An arginine on a strand of the target, beside an otherwise largely nonpolar patch, was the most distinctive residue of this site. The target was a DNA-binding MarR family transcriptional regulator from Sphingomonadaceae, and the binder a nanobody, numbered here sequentially along its chain. All structures and effects on binding are computed estimates, untested by experiment.

Target sequence: MDVQAYEAPLTKWKATVLDYVRSGVPDLTNRQMALLMLIHMDEGPHTIRGVAKLLKVTKPVITRALNRLTDLRLARRAPNPADKRDVFAVATPEGAEFLQKLQRLSLGHA

Starting nanobody: QVKLEESGGGLVQAGGSLRLSCAASGRTFSNLFMGWFRQTPGKERELVAAIQIFDGFTHYADSVKGRFTISRDNAKSTVYLQMNSLKPEDTAVYYCAASRMRSLSWYWGPGTQVTVSS

Predicted structure:
């Protein structure tokens, strides 16, 4: 068995995580990262309830993740004009830029 | 697929104004943002202004706040950049752009030159 082929997936992931930490960008939890990626990479609309259902977590978990992303300007809240009680989680240019940087780190082009 | 066509660039004296237009054709409902980037030789493209397709919320680079205004028509197929109080530093190629969802990249127009003489 080729040792390099065996090591590549997890070794690559470790290197990406180390580079992420070294980059000095804000450290996001897995839940925060998942929310960020869903908002910017999947067609909306995205609601707290909808993301909570998709990720099989409670709404307060998503609310806290969205609070963190909003504080960092990586996401934005918007009202639903069709239902004023509903809150959308919405992409921002800063959130898209953050994910582009992360993508470059995973490709080794930081 | 989205096709973008800019117009309105040109030569203008410092302190003057220009209005850029970007007509979009094709399927725009999956885009998150439409807006404008600019690029000078030897530098990376920088975001100038963007409008969110979802609710019309606007974003501006600090260097243009208060001078530039992005807007969209009611049909939402054309985006405008009103550029006032132009400075020589605003000289660049201006690109209309629309965000591509899944790839985190942008569709680009061919670009229009804006030249601000002192």
């Amino acid at each position: 068995m080729d040792v390099q082929a065996y090591e590549a997936p997890l070794t690559k992931w470790k290197a990406t995580v180390l580079d992420y930490v070294r980059s000095g960008v804000p450290d996001l939890t897995n839940r925060q990262m998942a929310l960020l990626m869903l908002i910017h990479m999947d067609e909306g609309p995205h609601t707290i309830r909808g993301v909570a259902k998709l990720l099989k977590v409670t709404k307060p978990v998503i609310t806290r993740a969205l609070n963190r992303l909003t504080d960092l300007r990586l996401a934005r809240r918007a009202p639903n004009p069709a239902d004023k009680r509903d809150v959308f989680a919405v992409a921002t240019p800063e959130g898209a830029e953050f994910l582009q940087k992360l993508q470059r780190l995973s490709l080794g082009h930081a | 697929q989205v096709k973008l066509e800019e117009s309105g660039g040109g030569l203008v004296q410092a302190g003057g104004s220009l209005r850029l237009s970007c007509a979009a054709s094709g399927r725009t409902f999956s885009n998150l943002f439409m807006g404008w980037f600019r690029q000078t030789p030897g530098k990376e493209r920088e975001l100038v202004a963007a409008i969110q397709i979802f609710d019309g919320f606007t974003h501006y680079a600090d260097s243009v706040k208060g001078r530039f205004t992005i807007s969209r028509d009611n049909a939402k197929s054309t985006v405008y950049l009103q550029m006032n109080s132009l400075k020589p530093e605003d000289t660049a190629v201006y690109y209309c752009a629309a965000s591509r969802m899944r790839s985190l990249s942008w569709y680009w127009g061919p670009g229009t030159q804006v030249t601000v003489s002192s």

That arginine, R76, initially met Q52, D55 and F57 of the binder's CDR2. Binder F33, L47 and H59 gathered around target P93, while CDR3 reached the target's M41–E43 stretch and the helix bearing L99. Each variant was built on, and compared with, the best so far: the working design.

## L32T+F54Y+F57Y

In CDR1, L32 grazed target I39, H40 and A91; in CDR2, F54 rested on F88 and V90, and F57 on R76. The predicted effect was negative. No reliable pose emerged, so the cost of these more polar side chains could not be apportioned.

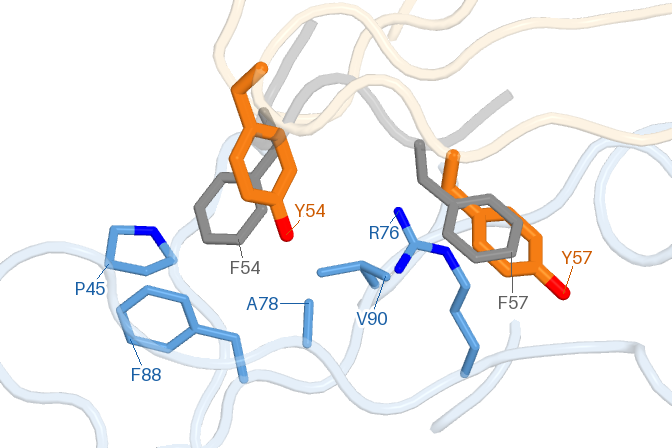
F54Y and F57Y near target R76, F88 and V90, with old side chains gray, new ones orange and target residues blue. The close-ups each come from a single predicted structure, whose polar contacts are dashed; the text counts only contacts that most of the models share.

## F33W+F57D+H59Y

F33 of CDR1 covered target A91, T92 and P93, with H59 also on P93 and F57 on R76. This variant underperformed badly in silico. Its placement was uncertain; larger rings may have crowded the proline.

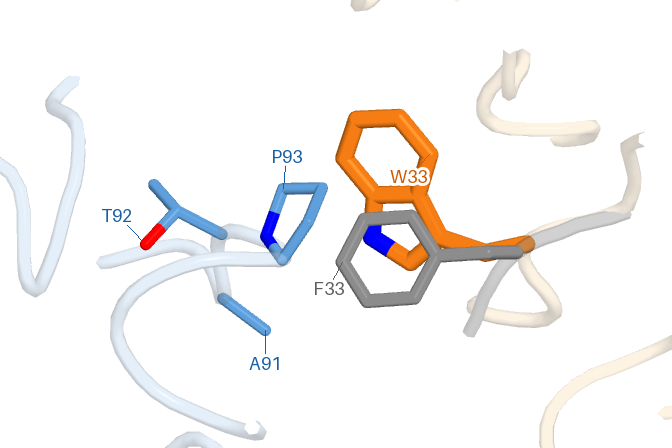
F33W by target A91, T92 and P93, with the variant laid onto the earlier pose.

## L104V

L104 in CDR3 lay against target M41 and L99, its backbone hydrogen-bonded to Q100. The edit was predicted to be beneficial and was kept. Valine retained M41 and L99 and added A96, though the Q100 bond disappeared. The shorter side chain probably nestled more comfortably against the helix.

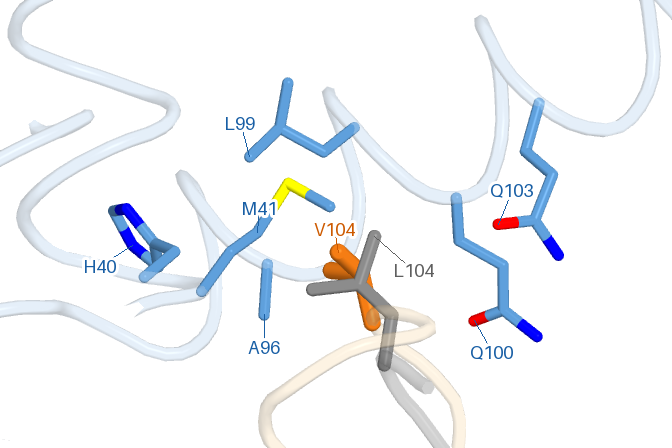
L104V among target M41, A96, L99 and Q100.

## F57E+H59V+V104L

F57 leaned on target R76, H59 on T92 and P93, and V104 on M41, A96 and L99. Together these edits were expected to hurt severely, and the model found no convincing pose. As with aspartate earlier, offering R76 an acid did not rescue the combination.

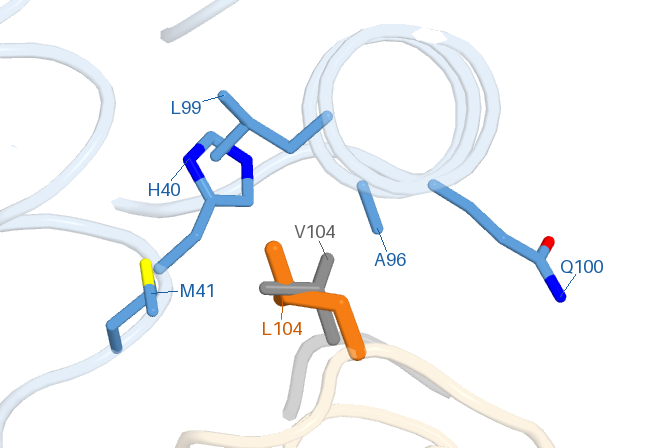
V104L near target M41, A96 and L99.

## F33Q+F54Y+D55Q

Here the edits replaced the rings on target A91–P93 and on F88 and V90, along with D55, which formed a salt bridge to R76. The predicted effect was strongly negative. No pose was dependable, plausibly because nonpolar packing and a charge pair were disturbed together.

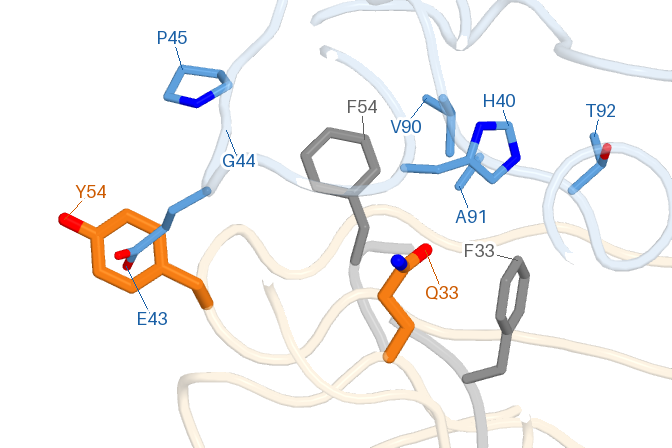
F33Q and F54Y near target P45, V90, A91 and T92.

## F33Y+F54Y+V104I

F33 sat on target A91–P93, F54 on F88 and V90, and V104 on M41, A96 and L99. Conservative as they looked, the edits were predicted to be highly deleterious. The nanobody could not be placed confidently, leaving both hydroxyls and the extra methyl as suspects.

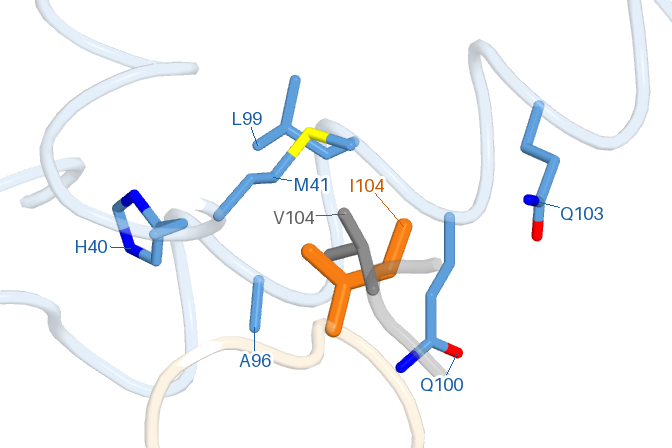
V104I beside target M41, A96 and L99.

## F33W

This edit alone enlarged the ring lying over target A91, T92 and P93. It underperformed by a wide margin in silico, again without a trustworthy pose. The indole was probably too bulky here, which could also account for the earlier variant containing it.

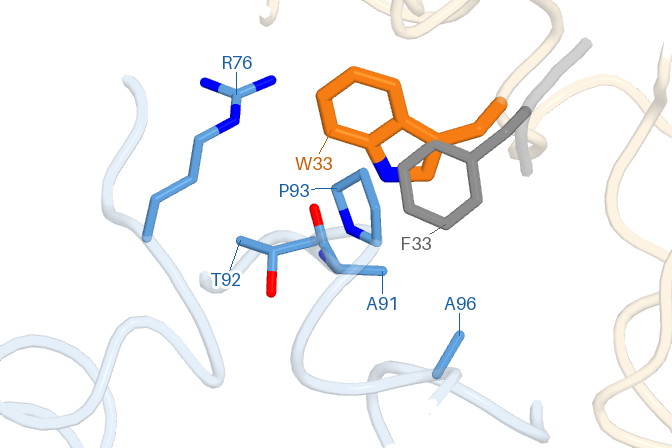
F33W against target A91, T92 and P93.

## L32K+F33L+F57L

L32 now touched target H40, while F33 still covered A91–P93 and F57 met R76. A large negative effect was predicted. With no settled pose, the new charge could not be separated from the loss of the rings.

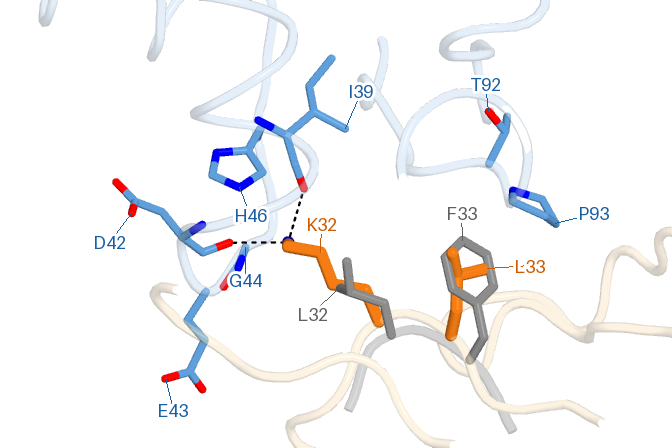
L32K and F33L near target I39, D42, T92 and P93.

## D55E

D55 supplied the salt bridge to target R76. Lengthening it was expected to hurt. Glutamate lay against G44 and P45 instead, Q52 lost its hydrogen bonds to R76 and the A91 backbone, and F54 left F88 for E43 as F57 gained A78 and F88. Aspartate's short reach apparently helped hold CDR2 in register.

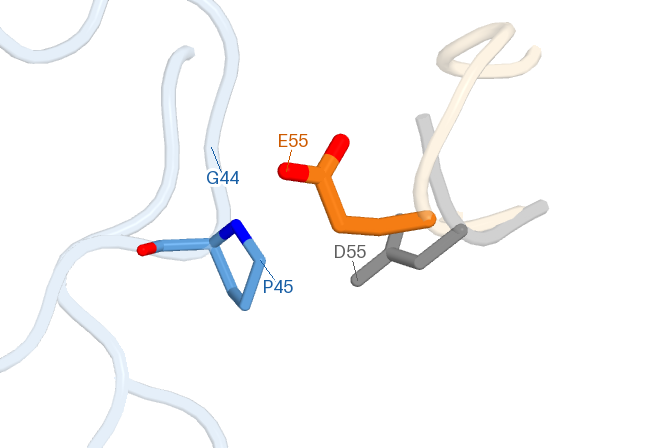
D55E by target G44 and P45, with the old binder laid onto the new pose.

## F33V+F54L+R102K

F33 and F54 packed against target A91–P93 and the F88/V90 pair, respectively; R102 in CDR3 only brushed M41. In silico, the variant underperformed heavily. No credible pose remained, perhaps because the smaller side chains left both patches underfilled.

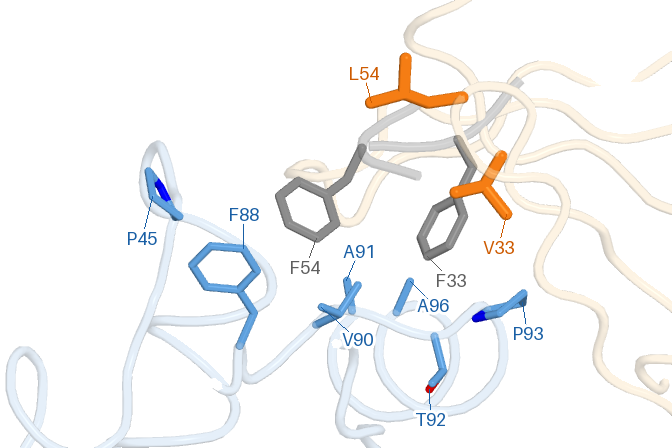
F33V and F54L near target F88, V90 and P93.

## F33M+Q52N+S99Y

F33 covered target A91–P93, Q52 hydrogen-bonded to R76 and the A91 backbone, and S99 in CDR3 had no stable partner. The predicted effect was positive, and all three edits were carried forward.

M33 kept T92 and P93, N52 kept only the A91 bond, and F54 gained P45. Y99 packed against A96 and hydrogen-bonded to the H40 backbone. Filling that unused space was an attractive explanation, although no edit was isolated.

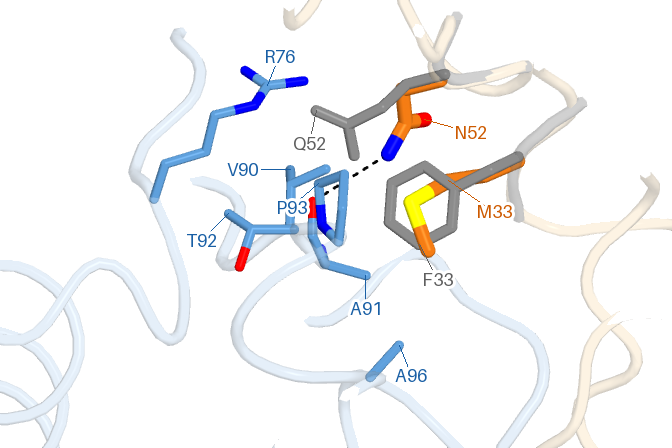
F33M and Q52N near target R76, A91, T92 and P93.

## N31I

N31 in CDR1 made no lasting contact with the target. The variant outperformed the working design in silico and replaced it. Isoleucine made none either, but hydrogen bonds appeared from Y99 to target H40, between the R102 and H40 backbones, and from the V104 backbone to Q100. Any benefit was presumably indirect, through loop conformation.

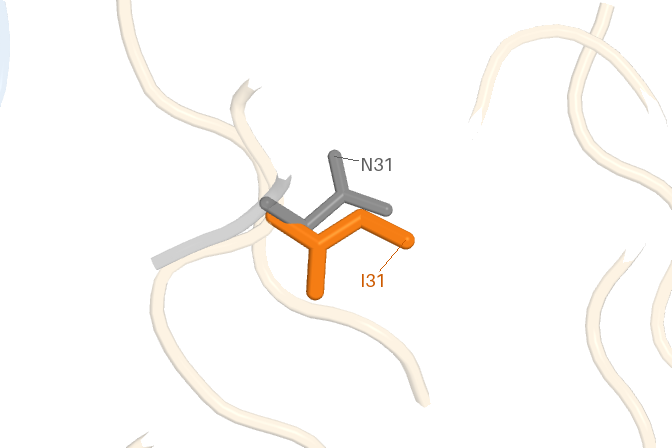
N31I, with no target residue close enough to draw.

## M33K

M33 by now spanned target A91, T92 and P93. Lysine was predicted to be severely deleterious. No reliable pose was found; although similar in length and flexibility, lysine would probably bury a charge without a partner.

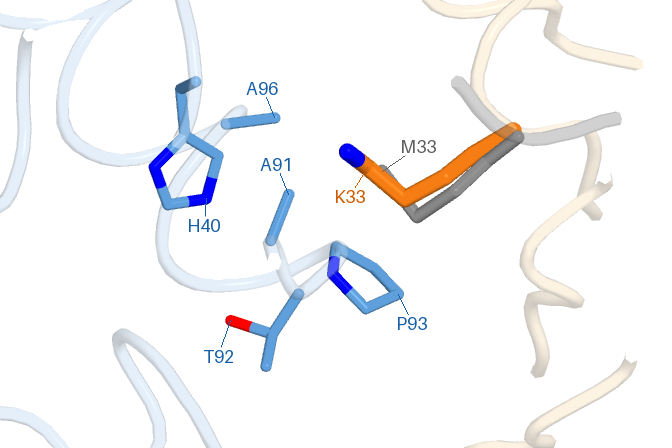
M33K near target A91, T92 and P93.

## F29Y+M101I+S103L

F29 in CDR1 had no steady target contact. In CDR3, M101 lay along target M41–E43, and the S103 backbone hydrogen-bonded to target Q103. The set was predicted to be neutral and was not adopted. I101 preserved methionine's contacts, Y29 gained none, L103 merely skimmed Q103, and L32 let go of H40.

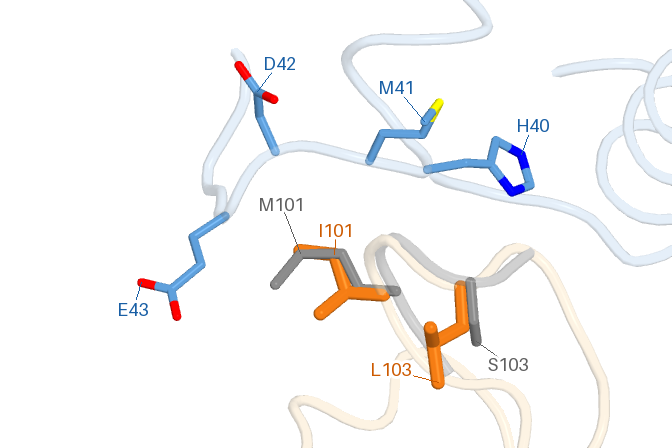
M101I and S103L, with target H40, M41, D42 and E43.

## F29Y+T58A+S103L

Neither F29 nor T58 of CDR2 engaged the target consistently, while S103 had its backbone bond to target Q103. This combination was expected to help and became the working design. Y29 and A58 stayed uninvolved, L103 hardly reached Q103, and V104 lost its Q100 bond, so contacts did not explain the gain. Comparison with the previous variant pointed to T58A, to keeping M101, or to both.

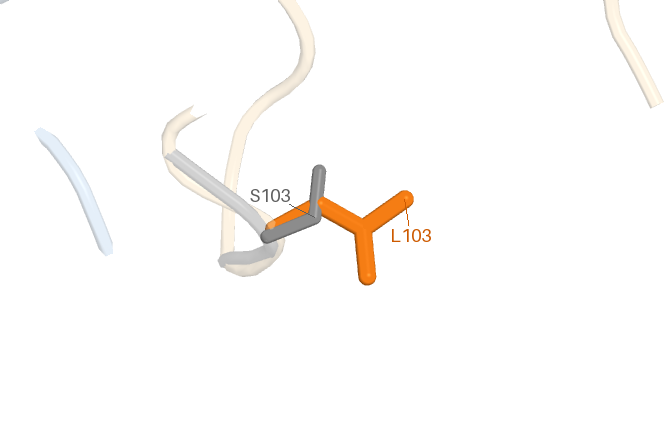
S103L, with no target residue near enough to draw.

## F57Q

F57 rested against target R76. Exchanging it for glutamine had a negative predicted effect. Q57 still touched the arginine, suggesting that contact alone was insufficient: an aromatic face can offer a cation–π interaction that an amide cannot.

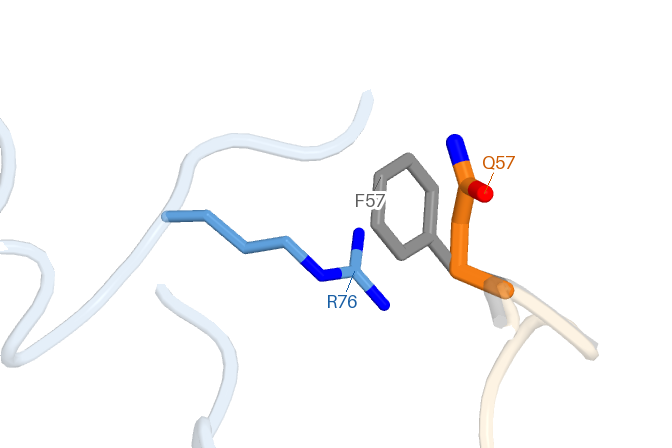
F57Q beside target R76.

## Y99H

Y99 hydrogen-bonded to target H40 and packed against both H40 and A96. Histidine was expected to hurt greatly. It kept A96 and bonded to the H40 backbone, but no longer packed on H40. R102 shifted its backbone bond from H40 to M41, M101 lost M41, and V104 and S105 picked up target Q103. The smaller ring seemingly let CDR3 slip.

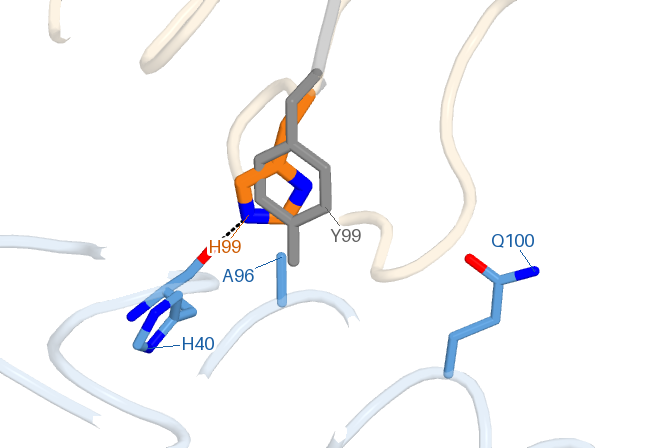
Y99H near target H40, A96 and Q100.

## M33L+F54L+M101N

M33 covered target A91–P93, F54 reached P45, F88 and V90, and M101 lay on M41 and E43. The variant underperformed in silico. L33 lost A91, L54 held only F88, and N101 barely met H40–E43. Thinner packing at all three positions likely outweighed V104's recovered bond to Q100.

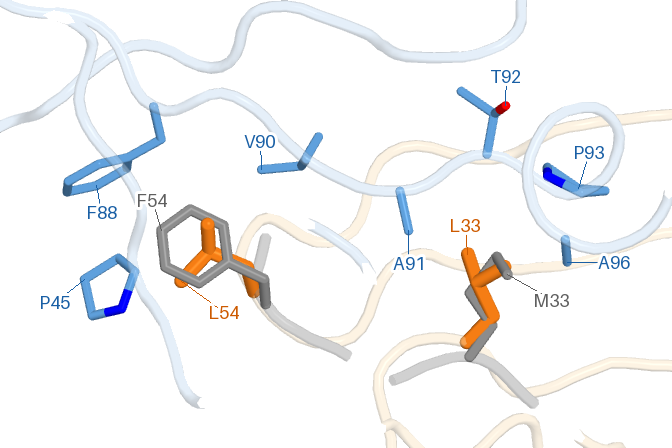
M33L and F54L near target P45, F88, V90 and P93.

## A50G+F57L+R102K

A50 in CDR2 lightly touched target P93, F57 lay on R76, and R102 packed against M41 while bonding backbone to backbone with H40. The predicted effect was sharply negative. G50 lost its contact, H59 lost T92, and K102 kept the backbone bond but not the M41 packing. L57 still met R76, though without a ring. Several small losses may have added up.

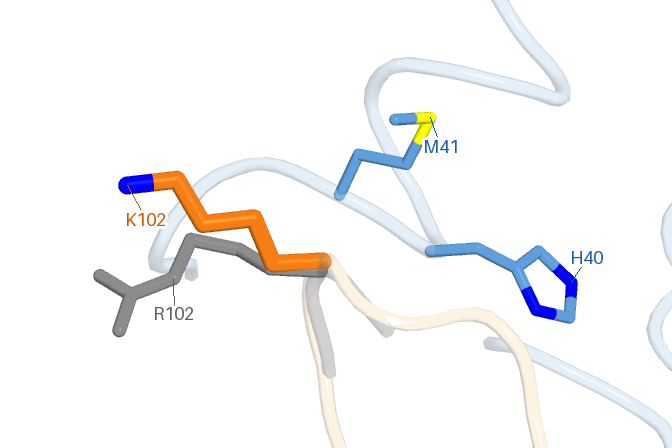
R102K beside target H40 and M41.

## What the target wants

The best design overall carried F29Y+N31I+F33M+Q52N+T58A+S99Y+S103L+L104V. It far outperformed the starting nanobody in silico, with a confidently modeled interface.

Final nanobody: QVKLEESGGGLVQAGGSLRLSCAASGRTYSILMMGWFRQTPGKERELVAAINIFDGFAHYADSVKGRFTISRDNAKSTVYLQMNSLKPEDTAVYYCAAYRMRLVSWYWGPGTQVTVSS

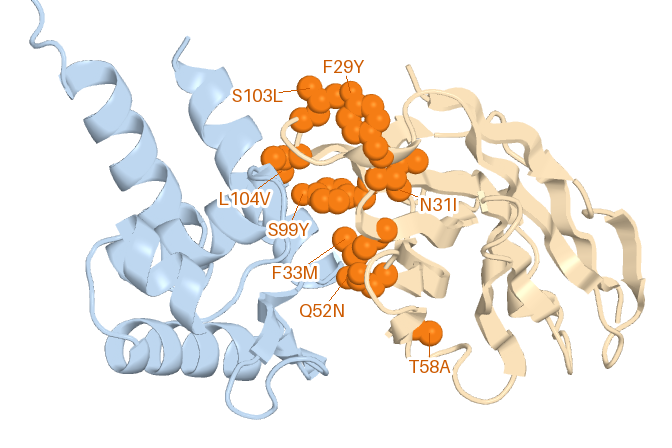
The final complex, with the target pale blue, the binder pale orange and side chains that differ from the start as orange spheres.

The predictions favored an uncharged, moderately sized side chain at binder position 33 over target A91–P93, with methionine in the best design and L47 and H59 alongside. In CDR2, they favored a short acid at 55 and phenylalanine at 57 for target R76. F54 covered P45, F88 and V90, and N52 bonded to the A91 backbone, though neither was tested alone.

In CDR3, the models preferred tyrosine at 99 against target H40 and A96, and a compact valine at 104 against M41 and L99. Nonpolar M101 and the long R102 completed the packing around M41. Positions away from the interface, such as 31, also mattered.

The clearest things to avoid, by prediction, were tryptophan or lysine at 33, a longer acid at 55, glutamine at 57 and histidine at 99. Tyrosine and leucine at 54 appeared only in combinations that underperformed, so the evidence against them was weaker.